The starting design is an antibody Fv that sits against a largely helical face of its target, the acetolactate synthase small subunit from Gammaproteobacteria. Every structure and every effect on binding described here is a computed prediction, not a measurement.

Target sequence: MLSGKIMLVKIQASGYGRDEVKRNTEIFRGQIIDVTPSLYTVQLAGTSDKLDAFLASIRDVAKIVEVARSGVVGLSRGDKIMR

Starting design: VH: EVQLVESGGGLVQPGGSLRLSCAASGFTFSYSYMNWVRQAPGKGLEWVGEIKNKADGGTTHYAESVKGRFTISRDDSKNSLYLQMNSLKTEDTAVYYCARARVFYLEGILIRKQLYPWGQGTTVTVSS VL: DIVMTQTPLSLSVTPGQPASISCKSSQSLLNHPRVTALNWVLQKPGQSPQRLIYEVSYRASGVPDRFSGSGSGTDFTLKISRVEAEDVGVYYCMQSFSLYTFGQGTKLEIK

In silico complex, binder last:
Amino acid sequence: MLSGKIMLVKIQASGYGRDEVKRNTEIFRGQIIDVTPSLYTVQLAGTSDKLDAFLASIRDVAKIVEVARSGVVGLSRGDKIMR
Amino acid sequence: EVQLVESGGGLVQPGGSLRLSCAASGFTFSYSYMNWVRQAPGKGLEWVGEIKNKADGGTTHYAESVKGRFTISRDDSKNSLYLQMNSLKTEDTAVYYCARARVFYLEGILIRKQLYPWGQGTTVTVSS
Amino acid sequence: DIVMTQTPLSLSVTPGQPASISCKSSQSLLNHPRVTALNWVLQKPGQSPQRLIYEVSYRASGVPDRFSGSGSGTDFTLKISRVEAEDVGVYYCMQSFSLYTFGQGTKLEIK
């Protein structure tokens, strides 16, 4: 079973914290979809474990302001086609 | 801000014992792995050992040169890291630094470690 | 244990000239497709070690852009495009793939 969610997270960060948000977004294959002088909004797709790990990776260096997650979507693995 | 302050260094004879402390502030100590790194006079940096956070088992690892003689411990309630040094040798003469390691997981696998910041160091001299 | 080998061990540079330091690991430091566990640490005279570059090429906070890191697998390089007097010190590469191992250090001096 292949499954995933989309998360949008608004992050307040300054100085080195902004650099860490950018680096962890890159590592997790997320995308920064909005930027202000004090905020990044990150879009990240993956399993709940991946999304939670991303939030954990930045909590020491930045403030998580808002989080929104979709419901789970899934497809079968390989050549199997679900009905 | 993030600070690491070592203490407990001094002069000790070969075969003696000494206990070093590192007081931490400005970060969540209980999430971090903690490390000791030493530097003999005029020499390079040598990693001494690491203690994991409690969530990851609280286990320790040591450089071969100190195994069986040195013991690392931590007290998360006091934000403190310790190094108990026994059976000291002249080769243990060094400045001892404590250093924080931030660890990062992706899907249960540790994929990054960042060893910073470092304390100011405390000097241990083993001499007869 | 992962062995880290630096060359040269000592480097004397005229101010304004470039400098290059090589670091070689005894095994690959690729920990994740986007993370290679190779770091550079600087110890200025009379100071504690400080993080200079992490994960091959990422500059630590406050590090000028004249410092750059590169490499992959087992071969890594630190470059200073224009050496300044404040750059004197000992440069260590450090692997963070399996525990930690430092190179021997490269002492940078002004000629």

H: and L: mark the binder's heavy and light chains, each numbered sequentially, and unprefixed residues belong to the target. In CDR-H3, H:Arg102 and H:Arg112 form salt bridges with Glu20, while H:Phe104 rests on Ser57 and H:Leu106 on Phe28 and Lys50. The light chain meets Arg23 through L:Glu55 and L:Tyr58, and Ile27 through L:Arg34 and L:Val35.

Problem: L:Asn31, in CDR-L1, has no lasting contact with the target. What does L:Asn31Pro do?

Solution: The modelled interface improves, and this variant becomes the running best. Proline also makes no steady contact, but may stiffen the loop. Elsewhere, H:Phe104 gains Ile27 and Phe28 and H:Arg102 reaches Asp60, while H:Arg112 leaves Glu20, Asn24 and the similarly charged Arg23.

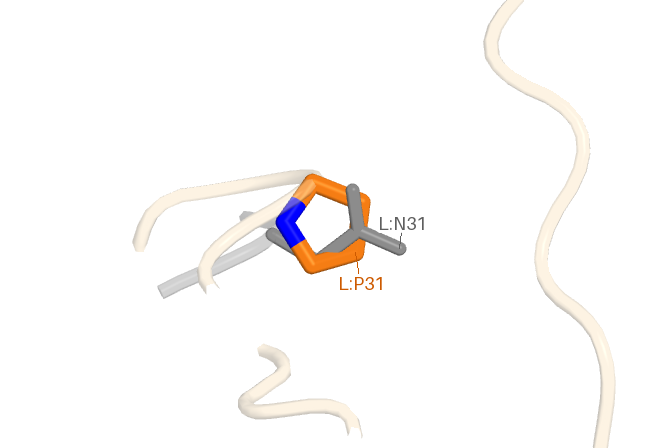
L:Asn31Pro, with the old side chain gray and the new one orange; target residues, blue in close-ups, are too distant to appear. Throughout, dashed lines are the polar contacts of just the one model drawn; the text counts only contacts that most of the models share.

Problem: H:Leu106, in CDR-H3, now lies against Ile27 and Phe28. How does H:Leu106Trp fare?

Solution: It ranks lower, so leucine stays. Tryptophan cannot be placed reliably; perhaps its double ring is too bulky for this hydrophobic patch.

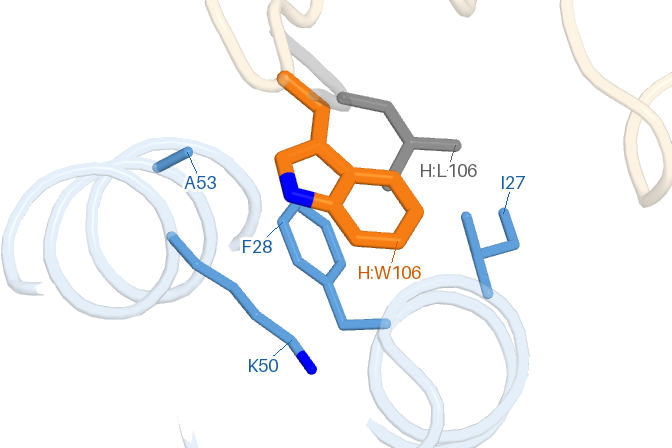
H:Leu106Trp beside Ile27, Phe28, Lys50 and Ala53.

Problem: L:Pro31 has no steady partner on the target. What about L:Pro31Leu?

Solution: The ranking is essentially unchanged, and proline is kept. Leucine finds no partner either, which suggests that the earlier gain owes more to removing asparagine than to proline's rigidity.

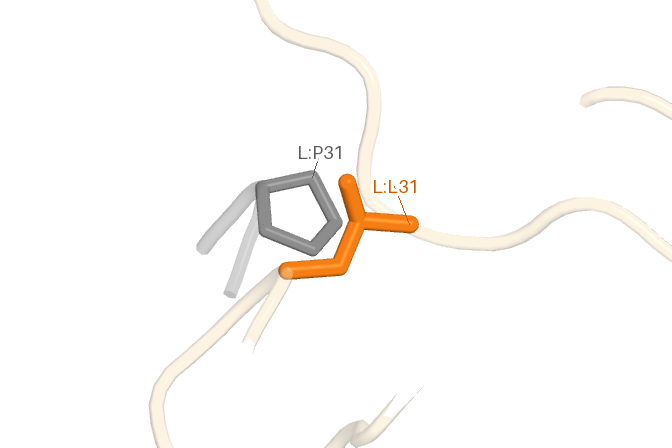
A close-up of L:Pro31Leu.

Problem: H:Val103 sits between contacting residues of CDR-H3 without engaging the target itself. What follows from H:Val103Ala?

Solution: The mutation is expected to hurt and is dropped. Alanine likewise stays off the target, so direct contacts offer no explanation. Valine's branched bulk may support the loop.

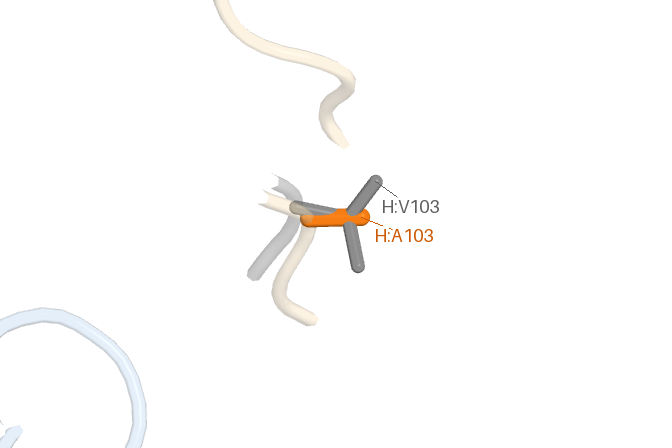
A close-up of H:Val103Ala.

Problem: H:Phe104 covers Ile27, Phe28 and Ser57. Does adding a hydroxyl through H:Phe104Tyr matter?

Solution: The modelled interaction holds about level, and phenylalanine remains. Tyrosine covers the same residues, so the shared aromatic ring probably does the work.

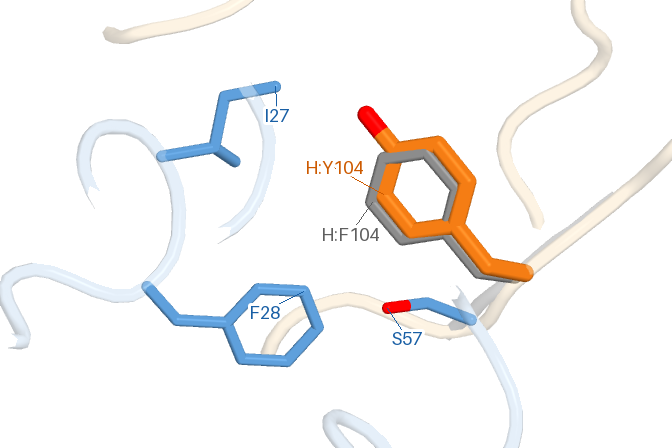
H:Phe104Tyr with Ile27, Phe28 and Ser57.

Problem: In CDR-H3, H:Arg102 and H:Lys113 both form salt bridges with Glu20. The former also touches Asp60, and the latter hydrogen-bonds to Asn24. What happens with H:Arg102Asn + H:Lys113Gly?

Solution: The modelled interface deteriorates sharply, and the pair is rejected. Neither new residue has a dependable position. Removing both long, positive side chains from Glu20 is a plausible cause, though the blame cannot be divided between them.

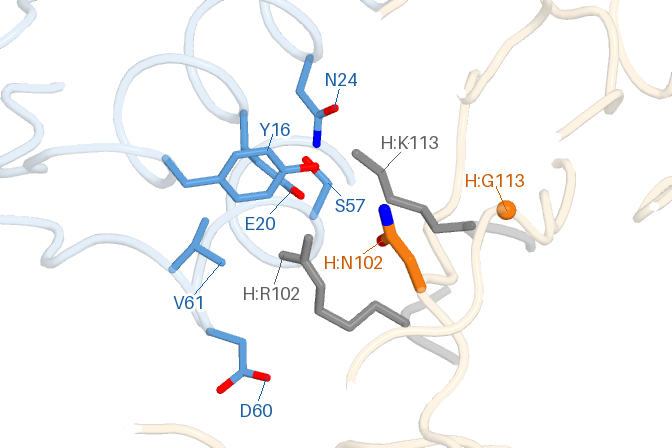
H:Arg102Asn + H:Lys113Gly laid onto the earlier design's pose, near Glu20, Asn24 and Asp60.

Problem: H:Arg102 spans Glu20 and Asp60. What is the effect of H:Arg102Tyr?

Solution: The variant ranks about the same, so arginine stays. Tyrosine lies against Glu20, Ser57 and Val61, and hydrogen-bonds to Asn24 and the Ser57 backbone. These contacts seem to offset the lost salt bridge, implying that charge is not essential here.

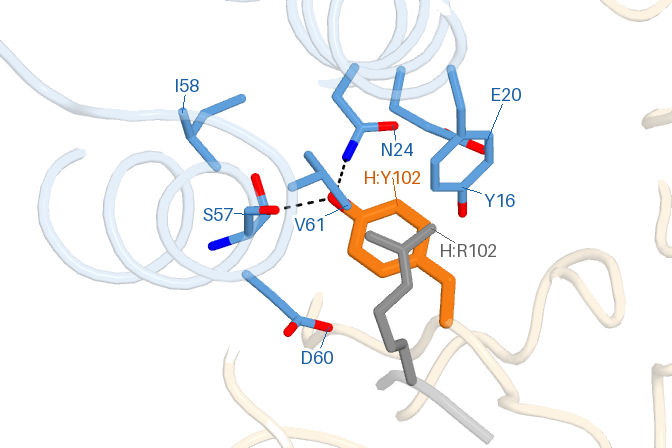
H:Arg102Tyr among Glu20, Asn24, Ser57, Asp60 and Val61.

Problem: H:Tyr105, in CDR-H3, only grazes Phe28 and Ala53. Where does H:Tyr105Lys land?

Solution: It ranks lower and is set aside. Lysine grazes the same residues, but H:Phe104 and H:Leu106 lose Ile27, and H:Arg112 replaces H:Lys113 at Glu20. The tyrosine ring may help position its hydrophobic neighbors.

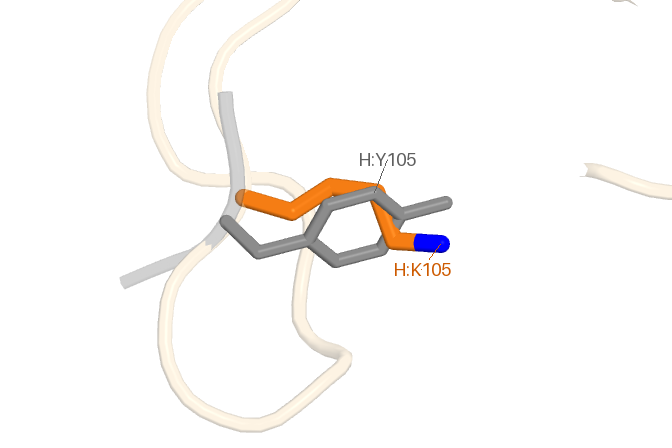
A close-up of H:Tyr105Lys.

Problem: L:Arg34, in CDR-L1, hydrogen-bonds to the Ile27 backbone and, through its own backbone, to Arg23. It also leans on Arg29, another positive residue. How does L:Arg34Asn compare?

Solution: The modelled interaction gets weaker, and arginine is retained. Asparagine keeps only the bond to Arg23, while H:Phe104 and H:Leu106 again slip off Ile27. Arginine's reach apparently outweighs any repulsion from Arg29.

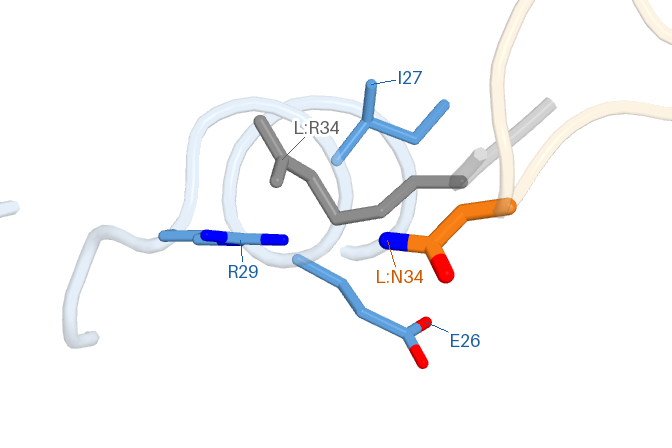
L:Arg34Asn near Glu26, Ile27 and Arg29.

Problem: H:Arg102 pairs with Glu20 and touches Asp60. What comes of H:Arg102Lys?

Solution: This mutation is expected to hurt, so it is not adopted. The lysine's placement is uncertain. Since tyrosine is tolerated, a broad, flat group that can hydrogen-bond may matter more here than charge alone.

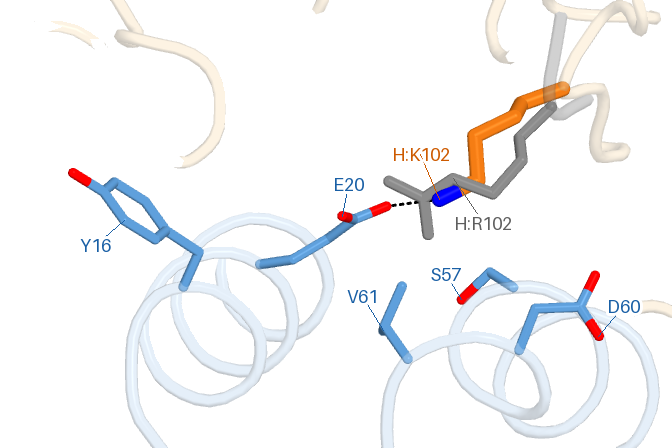
H:Arg102Lys with Tyr16, Glu20, Ser57, Asp60 and Val61.

Problem: H:Ser32, in CDR-H1, just brushes Asp60, while H:Lys113 engages Glu20 and Asn24. What does H:Ser32Lys + H:Lys113Arg do?

Solution: The modelled interaction gets stronger, and both mutations enter the running best. H:Lys32 forms a salt bridge with Asp60 and hydrogen-bonds to its backbone. H:Arg113 keeps Glu20 and Asn24, despite lying near the positive Arg23. H:Arg102 adds bonds to Asp60 and the Ser57 backbone, while H:Tyr31 loses Arg59. Better charge pairing at Asp60 is a likely reason, but neither mutation is tested alone.

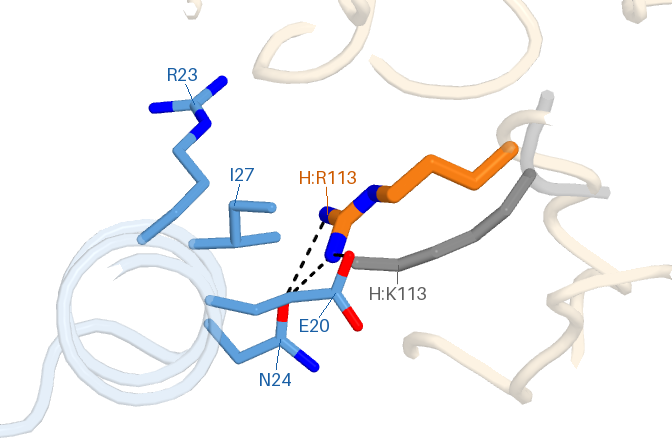
H:Lys113Arg beside Glu20, Arg23, Asn24 and Ile27.

Problem: H:Val103 now makes glancing contact with Asp60. How does H:Val103Ile fare?

Solution: It ranks higher and is carried forward. Isoleucine still only skims Asp60, but in the light-chain framework L:Arg51 gains a salt bridge with Glu20 and a hydrogen bond to the Tyr16 backbone, and L:Tyr54 bonds to Asp19. Given the alanine result, extra bulk may settle the loop and thereby adjust how the whole Fv sits.

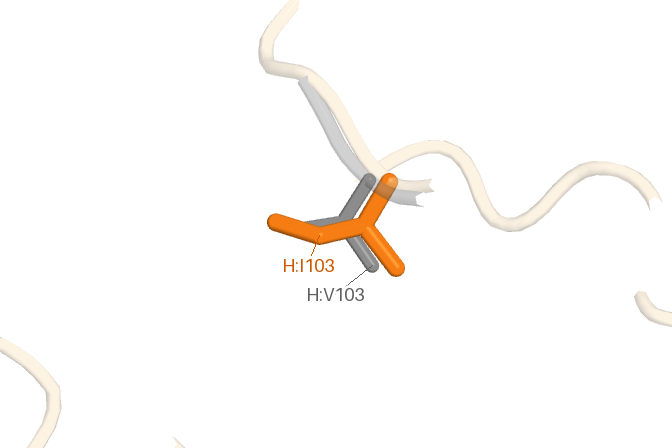
A close-up of H:Val103Ile.

Problem: L:Tyr58, in CDR-L2, rests against Arg23 and hydrogen-bonds to it. What happens with L:Tyr58Leu?

Solution: The modelled interface deteriorates, so tyrosine stays. Leucine preserves the packing but not the hydrogen bond, and L:Arg51 loses its newly gained bonds. A polar aromatic ring probably suits Arg23 better than an aliphatic side chain does.

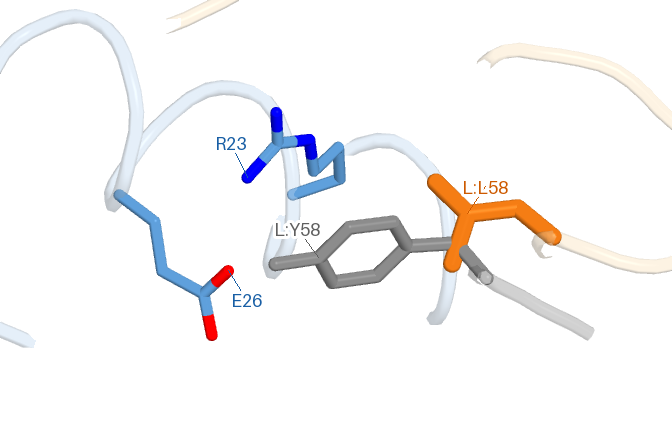
L:Tyr58Leu next to Arg23 and Glu26.

Problem: H:Gln114, in CDR-H3, has only marginal contact with Glu20. What follows from H:Gln114Pro?

Solution: The variant ranks far lower and is discarded. Proline has no steady target contact, and H:Arg102 loses its packing against Glu20 and its bonds to Ser57 and Asp60, gaining one to Tyr16. With its constrained backbone and missing amide hydrogen, proline may distort the loop.

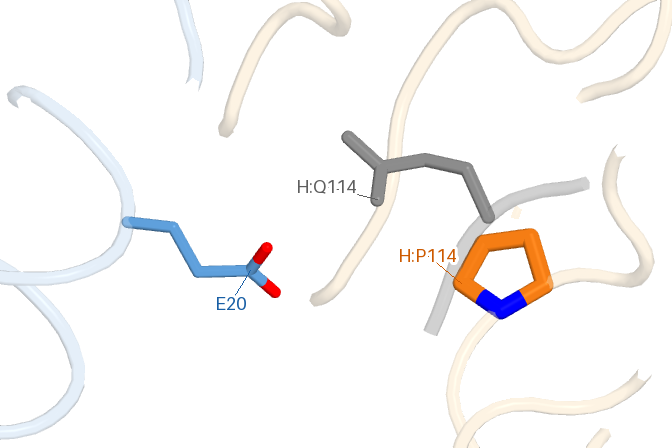
H:Gln114Pro with Glu20.

Problem: L:Ser96, in CDR-L3, makes no consistent contact with the target. What is the effect of L:Ser96Asn?

Solution: The modelled interaction gets much weaker, and serine is kept. Asparagine also stays clear of the target, yet L:Arg51 loses its bonds to Glu20 and the Tyr16 backbone, and H:Lys32 its packing against Asp60. The larger side chain might crowd the Fv internally, though the contacts do not fully explain so large a drop.

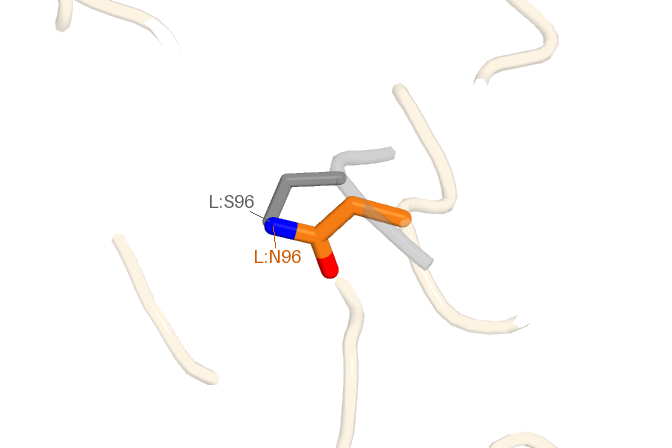
A close-up of L:Ser96Asn.

The overall best design carries L:Asn31Pro + H:Ser32Lys + H:Lys113Arg + H:Val103Ile. It ranks far higher than the start, and its interface is predicted with moderate confidence.

Final design: VH: EVQLVESGGGLVQPGGSLRLSCAASGFTFSYKYMNWVRQAPGKGLEWVGEIKNKADGGTTHYAESVKGRFTISRDDSKNSLYLQMNSLKTEDTAVYYCARARIFYLEGILIRRQLYPWGQGTTVTVSS VL: DIVMTQTPLSLSVTPGQPASISCKSSQSLLPHPRVTALNWVLQKPGQSPQRLIYEVSYRASGVPDRFSGSGSGTDFTLKISRVEAEDVGVYYCMQSFSLYTFGQGTKLEIK

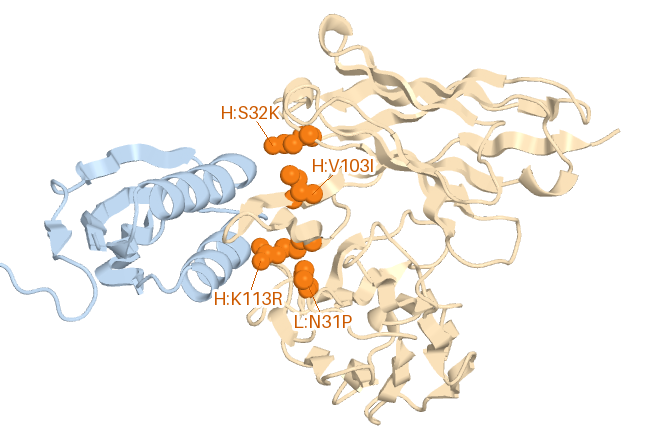
The final complex, with the target pale blue, the binder pale orange and the mutated side chains as orange spheres.

Against this target, the predictions favor positive side chains facing the acidic residues: H:Lys32 at Asp60, H:Arg113 at Glu20, H:Arg102 between the two, and L:Arg51 at Asp19 and Glu20. Tyrosine can stand in for H:Arg102, whereas lysine falls short. The surface around Ile27, Phe28 and Ser57 suits an aromatic ring at H:104 and leucine rather than tryptophan at H:106. Arg23 is well matched by the acidic L:Glu55 and the polar ring of L:Tyr58, with the long L:Arg34 reaching on toward Ile27 and Arg29.

At positions with little direct contact, the predictions favor proline or leucine at L:31, isoleucine at H:103 and tyrosine at H:105. They argue most strongly against proline at H:114, asparagine at L:96, and shortening H:102 and H:113 together to neutral residues.